Biochemist: A histidine on one helix of our target, thioredoxin from Salibacterium salarium, sits among hydrophobic side chains and faces a loop of an 83-residue minibinder.

The target: MNEIDSDGFKNQSQGSTAVVFFYTPLCGTCKLAQQMMEHVEKIYDGFLFYKANINQVPDVAKKEKIESVPCLKLYKNGQVMETIYAFHSIPSLLKKLHPSLKQFIKTNK

The starting binder: QKTIELDAKTSLDEADAELDKVGEAVVVKRGNKLFFASEEVNIAIEATFKENSSFVVRLGNYQFDVDVKNGKITVTLTKLPHQ

Predicted starting complex, target first:
């Protein structure tokens, strides 16, 4: 997952589809969640996943109303389609994300 | 024990199957690749499949027996006894 700043977030969240993982460096639960998300990213090869350190983008964290980390947001056509705070398992993440990400894979051809 | 059938001959670059939460395991097909995940581990396994082949994947308490024959992928999901 590529790190983004405030300008990167603004550009990517307004695009077709983007997945953004919000974290902080000293968050133990974020480390496990990021490991899961790195595997999820491999399944959707050719689709852009981003990570944002909320300590480096406090304006984004406030605007997007990030209440805790880890947090995952799925953006489609500038709208938030999913907000996920519970990273229980890769199967549970796929169940929430796959309906939106499945269609995007075809468009990257 | 649950059996899932995926069509290997479809030219889809998308995941064709998501397992029901029977045992909290999932198989995703993308092109000529299969991805396996289960609730008890924080990793997914990637495997490339070919016609007339078979292989086994174990993740946590789940075993995936994969058989590719006649343009179809058959995945038999077995929940193993807790060790």
């Amino acid at each position: 997952m590529n790190e983004i700043d405030s300008d990167g977030f603004k550009n990517q969240s307004q695009g077709s589809t983007a997945v953004v993982f919000f974290y902080t460096p000293l968050c133990g639960t974020c480390k496990l969640a990021q490991q899961m998300m790195e595997h999820v990213e491999k399944i959707y090869d050719g689709f852009l996943f981003y990570k944002a350190n909320i300590n480096q983008v406090p304006d984004v964290a406030k605007k997007e109303k990030i209440e805790s980390v880890p947090c995952l947001k799925l953006y489609k056509n500038g709208q938030v389609m999913e907000t996920i705070y519970a990273f229980h398992s890769i199967p549970s993440l796929l169940k929430k994300l796959h309906p939106s990400l499945k269609q995007f894979i075809k468009t990257n051809k | 024990q649950k059996t899932i059938e995926l069509d290997a001959k479809t030219s889809l670059d998308e995941a064709d199957a998501e397992l029901d939460k029977v045992g909290e395991a999932v198989v995703v097909k993308r092109g000529n690749k299969l991805f396996f995940a289960s609730e008890e581990v924080n990793i997914a396994i990637e495997a490339t499949f070919k016609e007339n082949s078979s292989f086994v994947v174990r993740l946590g308490n789940y075993q995936f027996d994969v058989d590719v024959k006649n343009g179809k992928i058959t995945v038999t999901l077995t929940k193993l006894p807790h060790q």

How do they meet?

Structural biologist: The binder's loop lies against that histidine, target His39, while its strands cover target Ile43, Ile90 and Pro91. All structures and binding effects here come from prediction, with nothing measured at the bench.

Biochemist: Each variant carries swaps in the binder, and we compare it with the baseline, the best design so far. Take Phe35→Met and Ala44→Ile. Strand residue Phe35 rests on target Lys42 and Ile43, and loop residue Ala44 hydrogen-bonds through its backbone to target His39.

Structural biologist: Predicted affinity falls. Those contacts survive, and the new isoleucine also reaches target Ile43 and Ile90, so contacts alone don't explain it.

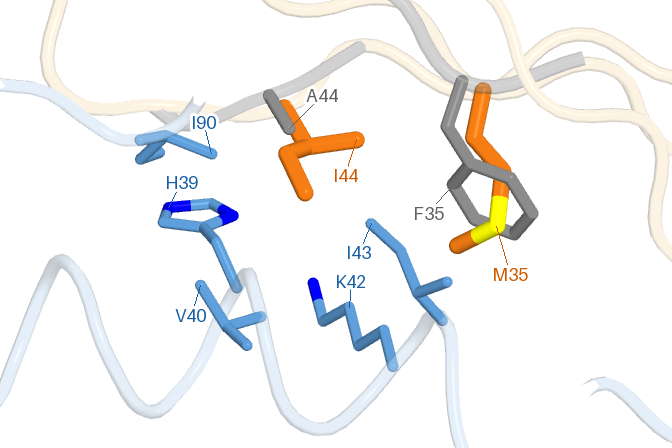
Ala44→Ile and Phe35→Met near target His39, Lys42, Ile43 and Ile90, with old side chains gray, new ones orange and target residues blue. These views use one predicted model apiece and draw its polar contacts as dashes; the description keeps to bonds found in a majority of the models.

Biochemist: And Ala37→Asn with Ser38→Val? On their strand, Ala37 sits against target Ile90 and Pro91, and Ser38 grazes that proline.

Structural biologist: They are predicted to diminish binding sharply, leaving no reliable binding geometry. A polar amide may suit that hydrophobic patch poorly, though valine could contribute.

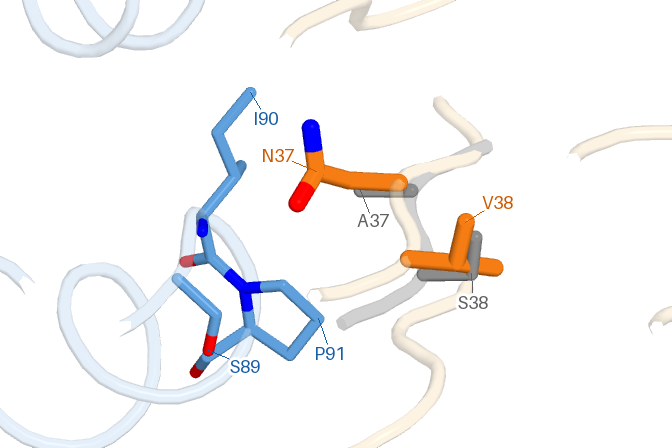
Ala37→Asn and Ser38→Val overlaid on the baseline pose, near target Ile90 and Pro91.

Biochemist: In the loop, Asn42 touches target Met36 and Ile43 touches target His39. What about Asn42→Gln and Ile43→Asn?

Structural biologist: That variant is predicted to bind far worse and cannot be placed with confidence. Changing both neighbours might unsettle the loop.

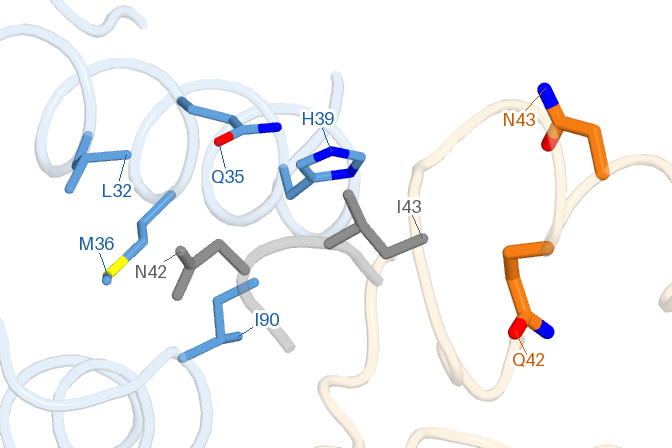
Asn42→Gln and Ile43→Asn overlaid on the baseline pose, near target Met36 and His39.

Biochemist: Consider Glu14→Tyr and Arg30→Ala. Loop residue Glu14 brushes target Lys102. From its strand, Arg30 hydrogen-bonds to the backbone of target Ile43 and contacts target Asp45 and Ile105.

Structural biologist: The pair is predicted to be neutral, so the baseline stays. The pose shifts, alanine hardly reaches the target, and tyrosine meets target Leu94 and His98, perhaps offsetting the lost arginine.

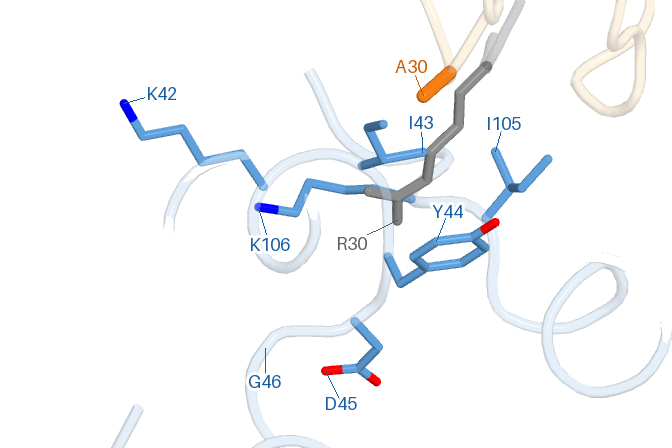
Arg30→Ala near target Ile43, Asp45 and Ile105.

Biochemist: Ser11→Ala changes a loop residue with no lasting contact, and Ile43→Glu puts an acid where isoleucine meets target His39. The result?

Structural biologist: Predicted affinity falls steeply, and no trustworthy pose emerges. Glutamate may fit this version of the loop badly, but it isn't tested alone.

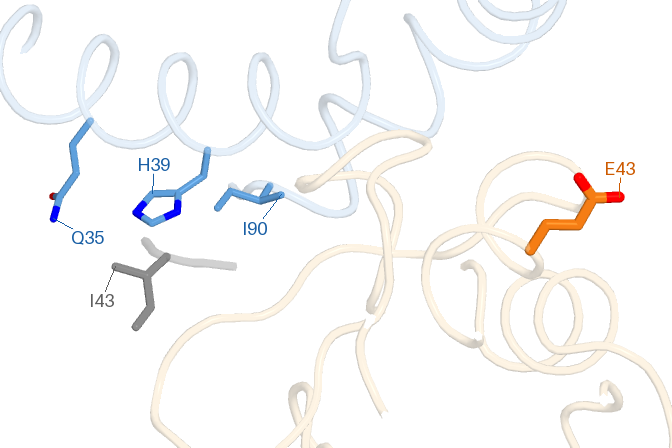
Ile43→Glu overlaid on the baseline pose, near target Gln35, His39 and Ile90.

Biochemist: Suppose Ile43→Glu comes with Phe35→Tyr, adding a hydroxyl to the ring against target Lys42 and Ile43.

Structural biologist: This is predicted to be very harmful too, with the placement again uncertain. Suspicion falls on the shared glutamate, at least in these surroundings.

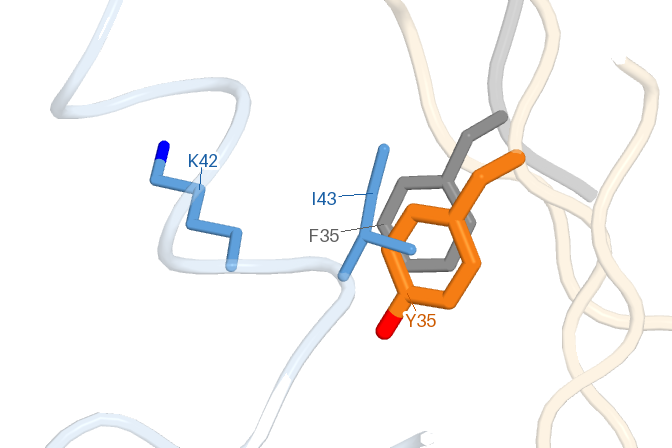
Phe35→Tyr near target Lys42 and Ile43.

Biochemist: What of Glu18→Ile and Ser38→Phe? Strand residue Glu18 has no steady partner, and Ser38 only skims target Pro91.

Structural biologist: They are predicted to be deleterious. Neither gains contact, although binder Glu39 now hydrogen-bonds to target Ser89. The cause is unclear.

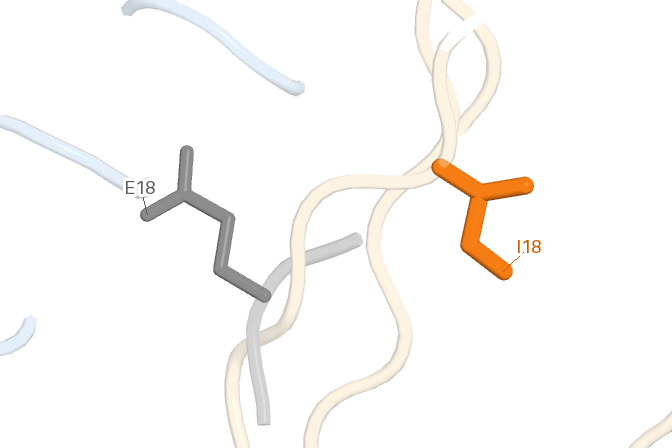
Glu18→Ile, with the old binder overlaid on the new pose and no target residue close enough to draw.

Biochemist: Take Val26→Ile, on the strand over target Pro91, with Asn42→His, beside target Met36.

Structural biologist: Predicted affinity hardly moves, and neither swap is kept. Isoleucine adds target Leu94 and histidine adds target Leu32, so there seems to be room, but little reward for filling it this way.

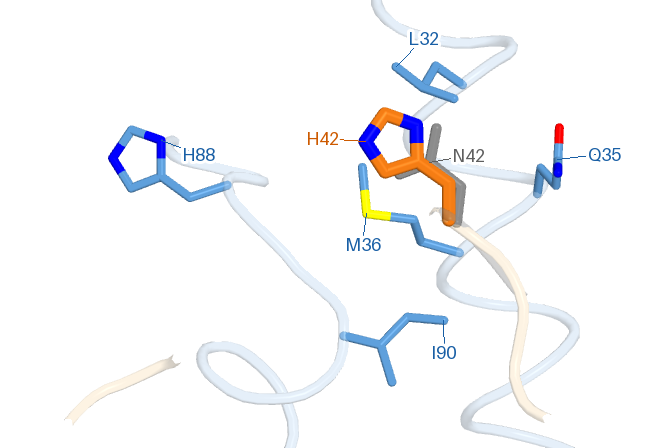
Asn42→His near target Leu32 and Met36.

Biochemist: And Asn42→His with Ala44→His, replacing the alanine bonded to target His39?

Structural biologist: That is predicted to diminish binding. Binder His44 hydrogen-bonds to target His39 and spreads onto target Lys42 and Ile43, while binder Phe35 loses that lysine. Since His42 appeared in a neutral variant, crowding at 44 is the likelier cause.

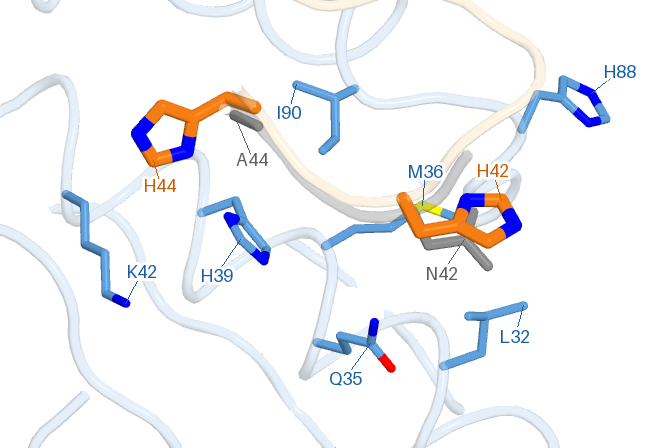
Asn42→His and Ala44→His near target Leu32, Met36, His39 and Lys42.

Biochemist: Leu6→Phe alters a strand residue with no stable target contact, and Ser38→Ala removes a hydroxyl at the edge of target Pro91. What happens?

Structural biologist: They are predicted to boost binding, and both enter the baseline. Their own contacts don't change, but binder Ala17 gains a backbone hydrogen bond to target His98, and binder Asn42 reaches target Leu32. The binder may be seating itself differently.

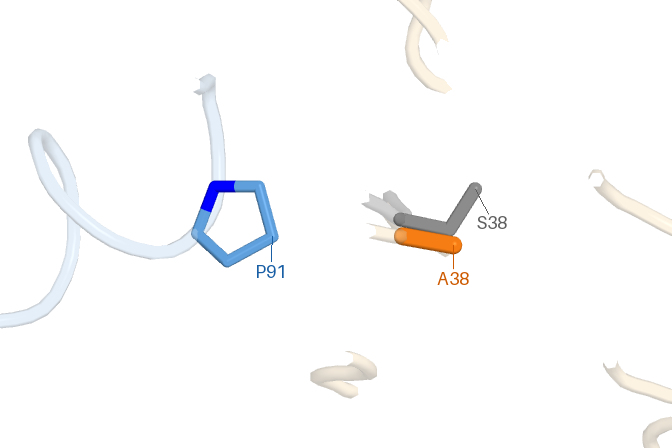
Ser38→Ala beside target Pro91.

Biochemist: From there, try Ala17→Thr and Leu19→Phe. Loop residue Ala17 makes that bond, and strand residue Leu19 lies on target Leu94, Lys95 and His98.

Structural biologist: Predicted affinity falls. Threonine loses the bond, phenylalanine keeps only the leucine, and binder Arg30 loses its hydrogen bond. Bulkier side chains may hold the binder off this helix.

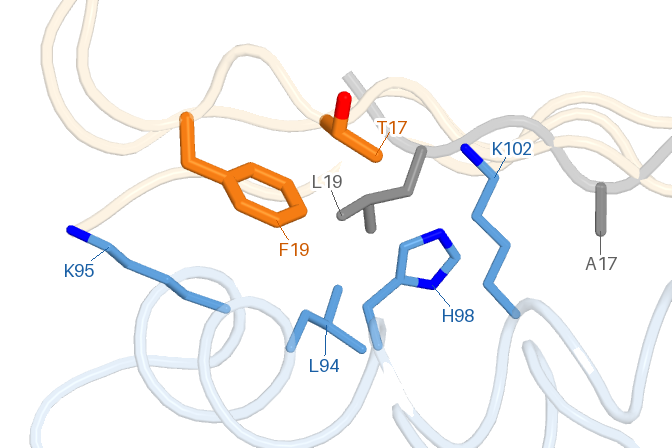
Leu19→Phe and Ala17→Thr near target Leu94, Lys95 and His98, with the old binder overlaid on the new pose.

Biochemist: How about Leu12→Glu and Arg30→Asp? Loop residue Leu12 grazes target Ile105, while Arg30 bonds to the backbone of target Ile43 and touches target Tyr44 and Ile105.

Structural biologist: The pair is predicted to be strongly deleterious, with no dependable docking. Aspartate cannot donate that hydrogen bond, and nearby target Asp45 may repel it.

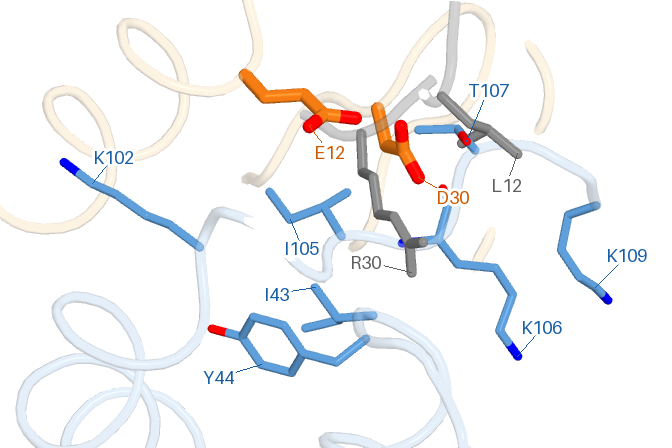
Arg30→Asp and Leu12→Glu near target Ile43, Tyr44 and Ile105.

Biochemist: Then Glu18→Lys and Ala38→Leu, where the old residues just brush target His98 and Pro91, respectively?

Structural biologist: The variant is predicted to bind worse. Lysine finds no partner and leucine gains nothing, though binder Glu39 meets the proline. Position 38 may prefer something small, but the charge reversal confounds that.

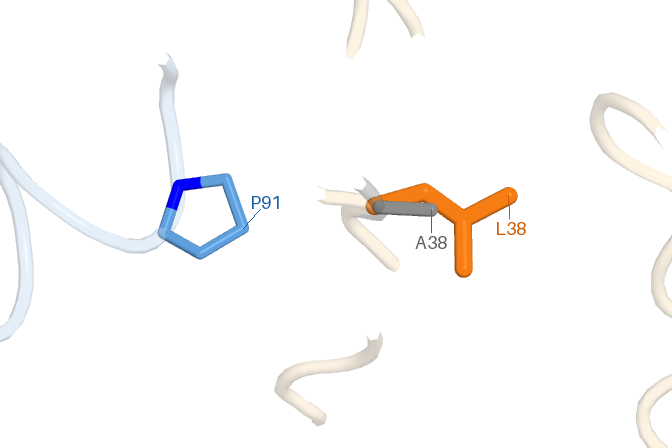
Ala38→Leu beside target Pro91.

Biochemist: Loop residue Ala15 lightly touches target Ile105. What does Ala15→Leu do alongside Glu18→Gln, at the fringe of target His98?

Structural biologist: They are predicted to be harmful. Glutamine makes no steady contact. Leucine reaches target His98, but binder Ala17 loses its bond there, Arg30 shifts its bond to target Lys42, and binder Asn42 leaves target Leu32. The new contact may displace better ones.

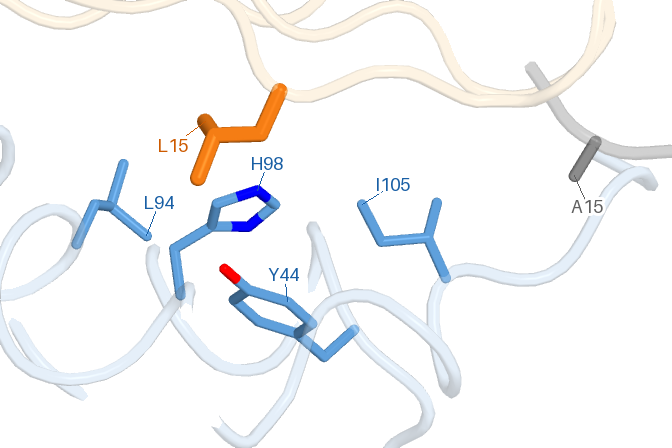
Ala15→Leu near target Leu94, His98 and Ile105, with the old binder overlaid on the new pose.

Biochemist: And Ala15→Lys with Arg30→Leu, both at positions near target Ile105?

Structural biologist: These are predicted to diminish binding. Lysine holds no contact, leucine keeps only that isoleucine, and binder Phe35 leaves target Lys42. Arginine's hydrogen bond is gone, apparently without compensation.

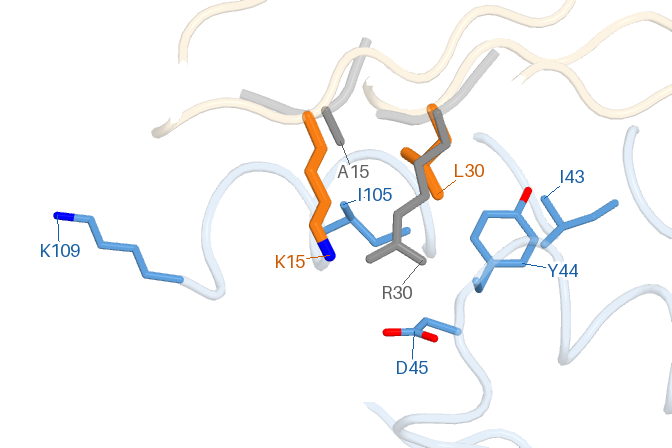
Arg30→Leu and Ala15→Lys near target Ile43, Asp45 and Ile105.

Biochemist: Consider Ala37→Lys, over target Ile90 and Pro91, with Asn42→Trp, against target Leu32 and Met36.

Structural biologist: Predicted affinity falls heavily, and the complex has no convincing arrangement. Burying a long, charged side chain in alanine's place is probably costly, and tryptophan may be too large.

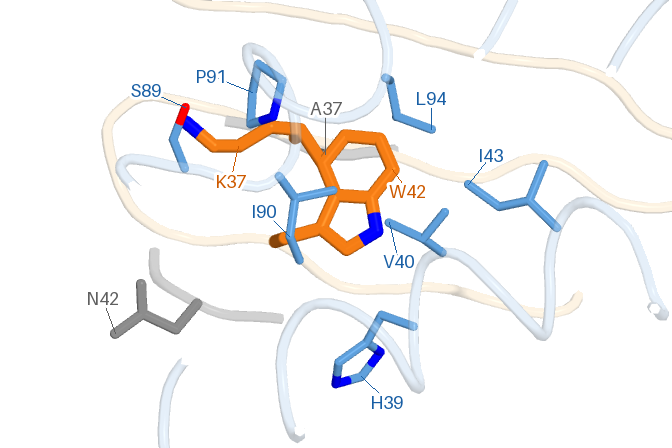
Asn42→Trp and Ala37→Lys overlaid on the baseline pose, near target His39, Ile90 and Pro91.

Biochemist: What about Asn42→Pro at that same spot, with Asp20→Glu at a strand position lacking steady contact?

Structural biologist: The pair is predicted to be beneficial and joins the baseline. Glutamate still has no partner, and proline keeps target Leu32 and Met36. Its nonpolar ring may suit them and stiffen the loop, though either swap could be responsible.

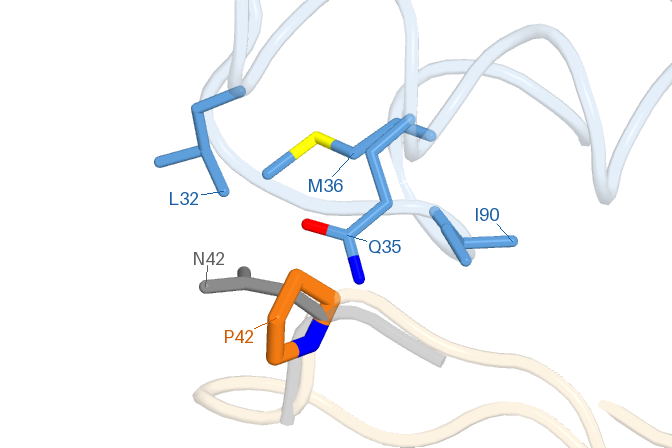
Asn42→Pro near target Leu32 and Met36.

Biochemist: In that loop, Glu40 has no regular partner and Ile43 leans on target His39. How do Glu40→Gly and Ile43→Glu fare?

Structural biologist: Predicted affinity rises, so both are carried forward. Glycine makes no contact, glutamate stays against the histidine, and binder Phe35 loses target Lys42. Given glutamate's earlier showing, context seems to matter: glycine removes a nearby negative charge and, with the proline, may reshape the loop.

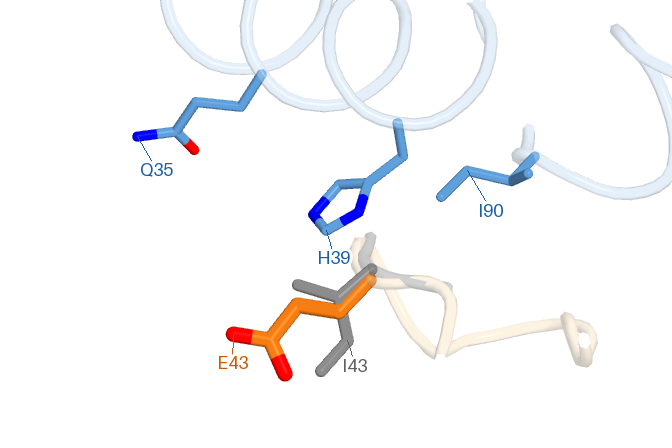
Ile43→Glu near target Gln35, His39 and Ile90.

Biochemist: Take Asp16→Val and Ala44→Gln. Loop residue Asp16 now touches target Gln103 and hydrogen-bonds to the backbone of target Phe104, while Ala44 holds target His39.

Structural biologist: This variant is predicted to bind far worse. Valine loses both contacts. Glutamine bonds to the histidine's backbone and reaches target Ile43, but binder Ala17, Lys21 and Glu43 each lose a contact. A missing polar anchor and crowding could both contribute.

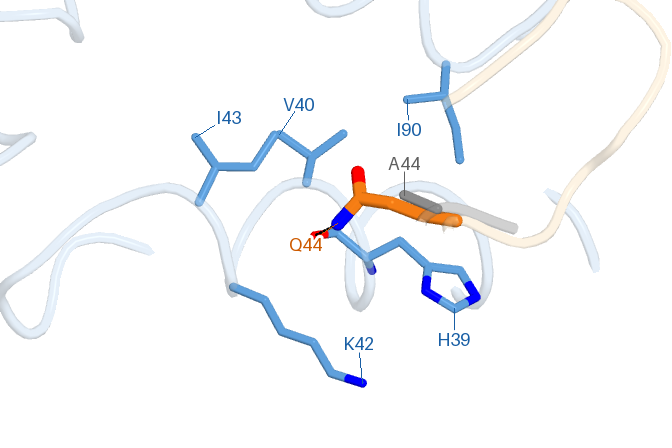
Ala44→Gln near target His39 and Ile43.

Biochemist: Which design comes out best?

Structural biologist: The one carrying Leu6→Phe, Asp20→Glu, Ser38→Ala, Glu40→Gly, Asn42→Pro and Ile43→Glu. It is predicted to bind far better than the start, with a confidently modelled interface.

Its sequence: QKTIEFDAKTSLDEADAELEKVGEAVVVKRGNKLFFAAEGVPEAIEATFKENSSFVVRLGNYQFDVDVKNGKITVTLTKLPHQ

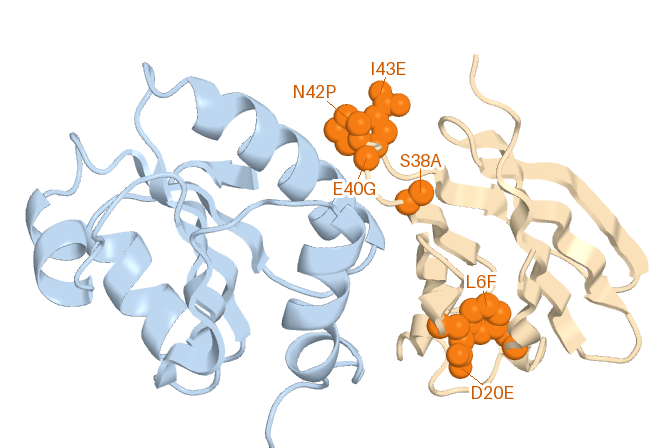
The final complex, with the target pale blue, the binder pale orange and side chains that differ from the start as orange spheres.

Biochemist: So what does this target want?

Structural biologist: The predictions favor a nonpolar centre, with binder Val26 and Ala37 on target Pro91, Val28 and Phe35 on target Ile43, and Leu19 on target Leu94 and His98. Polar anchors surround it: binder Arg30 bonds to the backbone of target Ile43 and forms a salt bridge with target Asp45, Asp16 holds the backbone of target Phe104, and Glu39 bonds to target Ser89. Binder Ala17 and Ala44 use their backbones to reach target His98 and His39.

Because the swaps come in pairs, individual preferences remain inferences. Still, the predictions favor alanine at binder positions 15, 17, 37, 38 and 44, proline at 42, and glutamate at 43 only in the loop containing Gly40 and Pro42. They disfavor an acid at 30, polar groups at 37, and bulk added at the alanines, even when it brings extra contacts.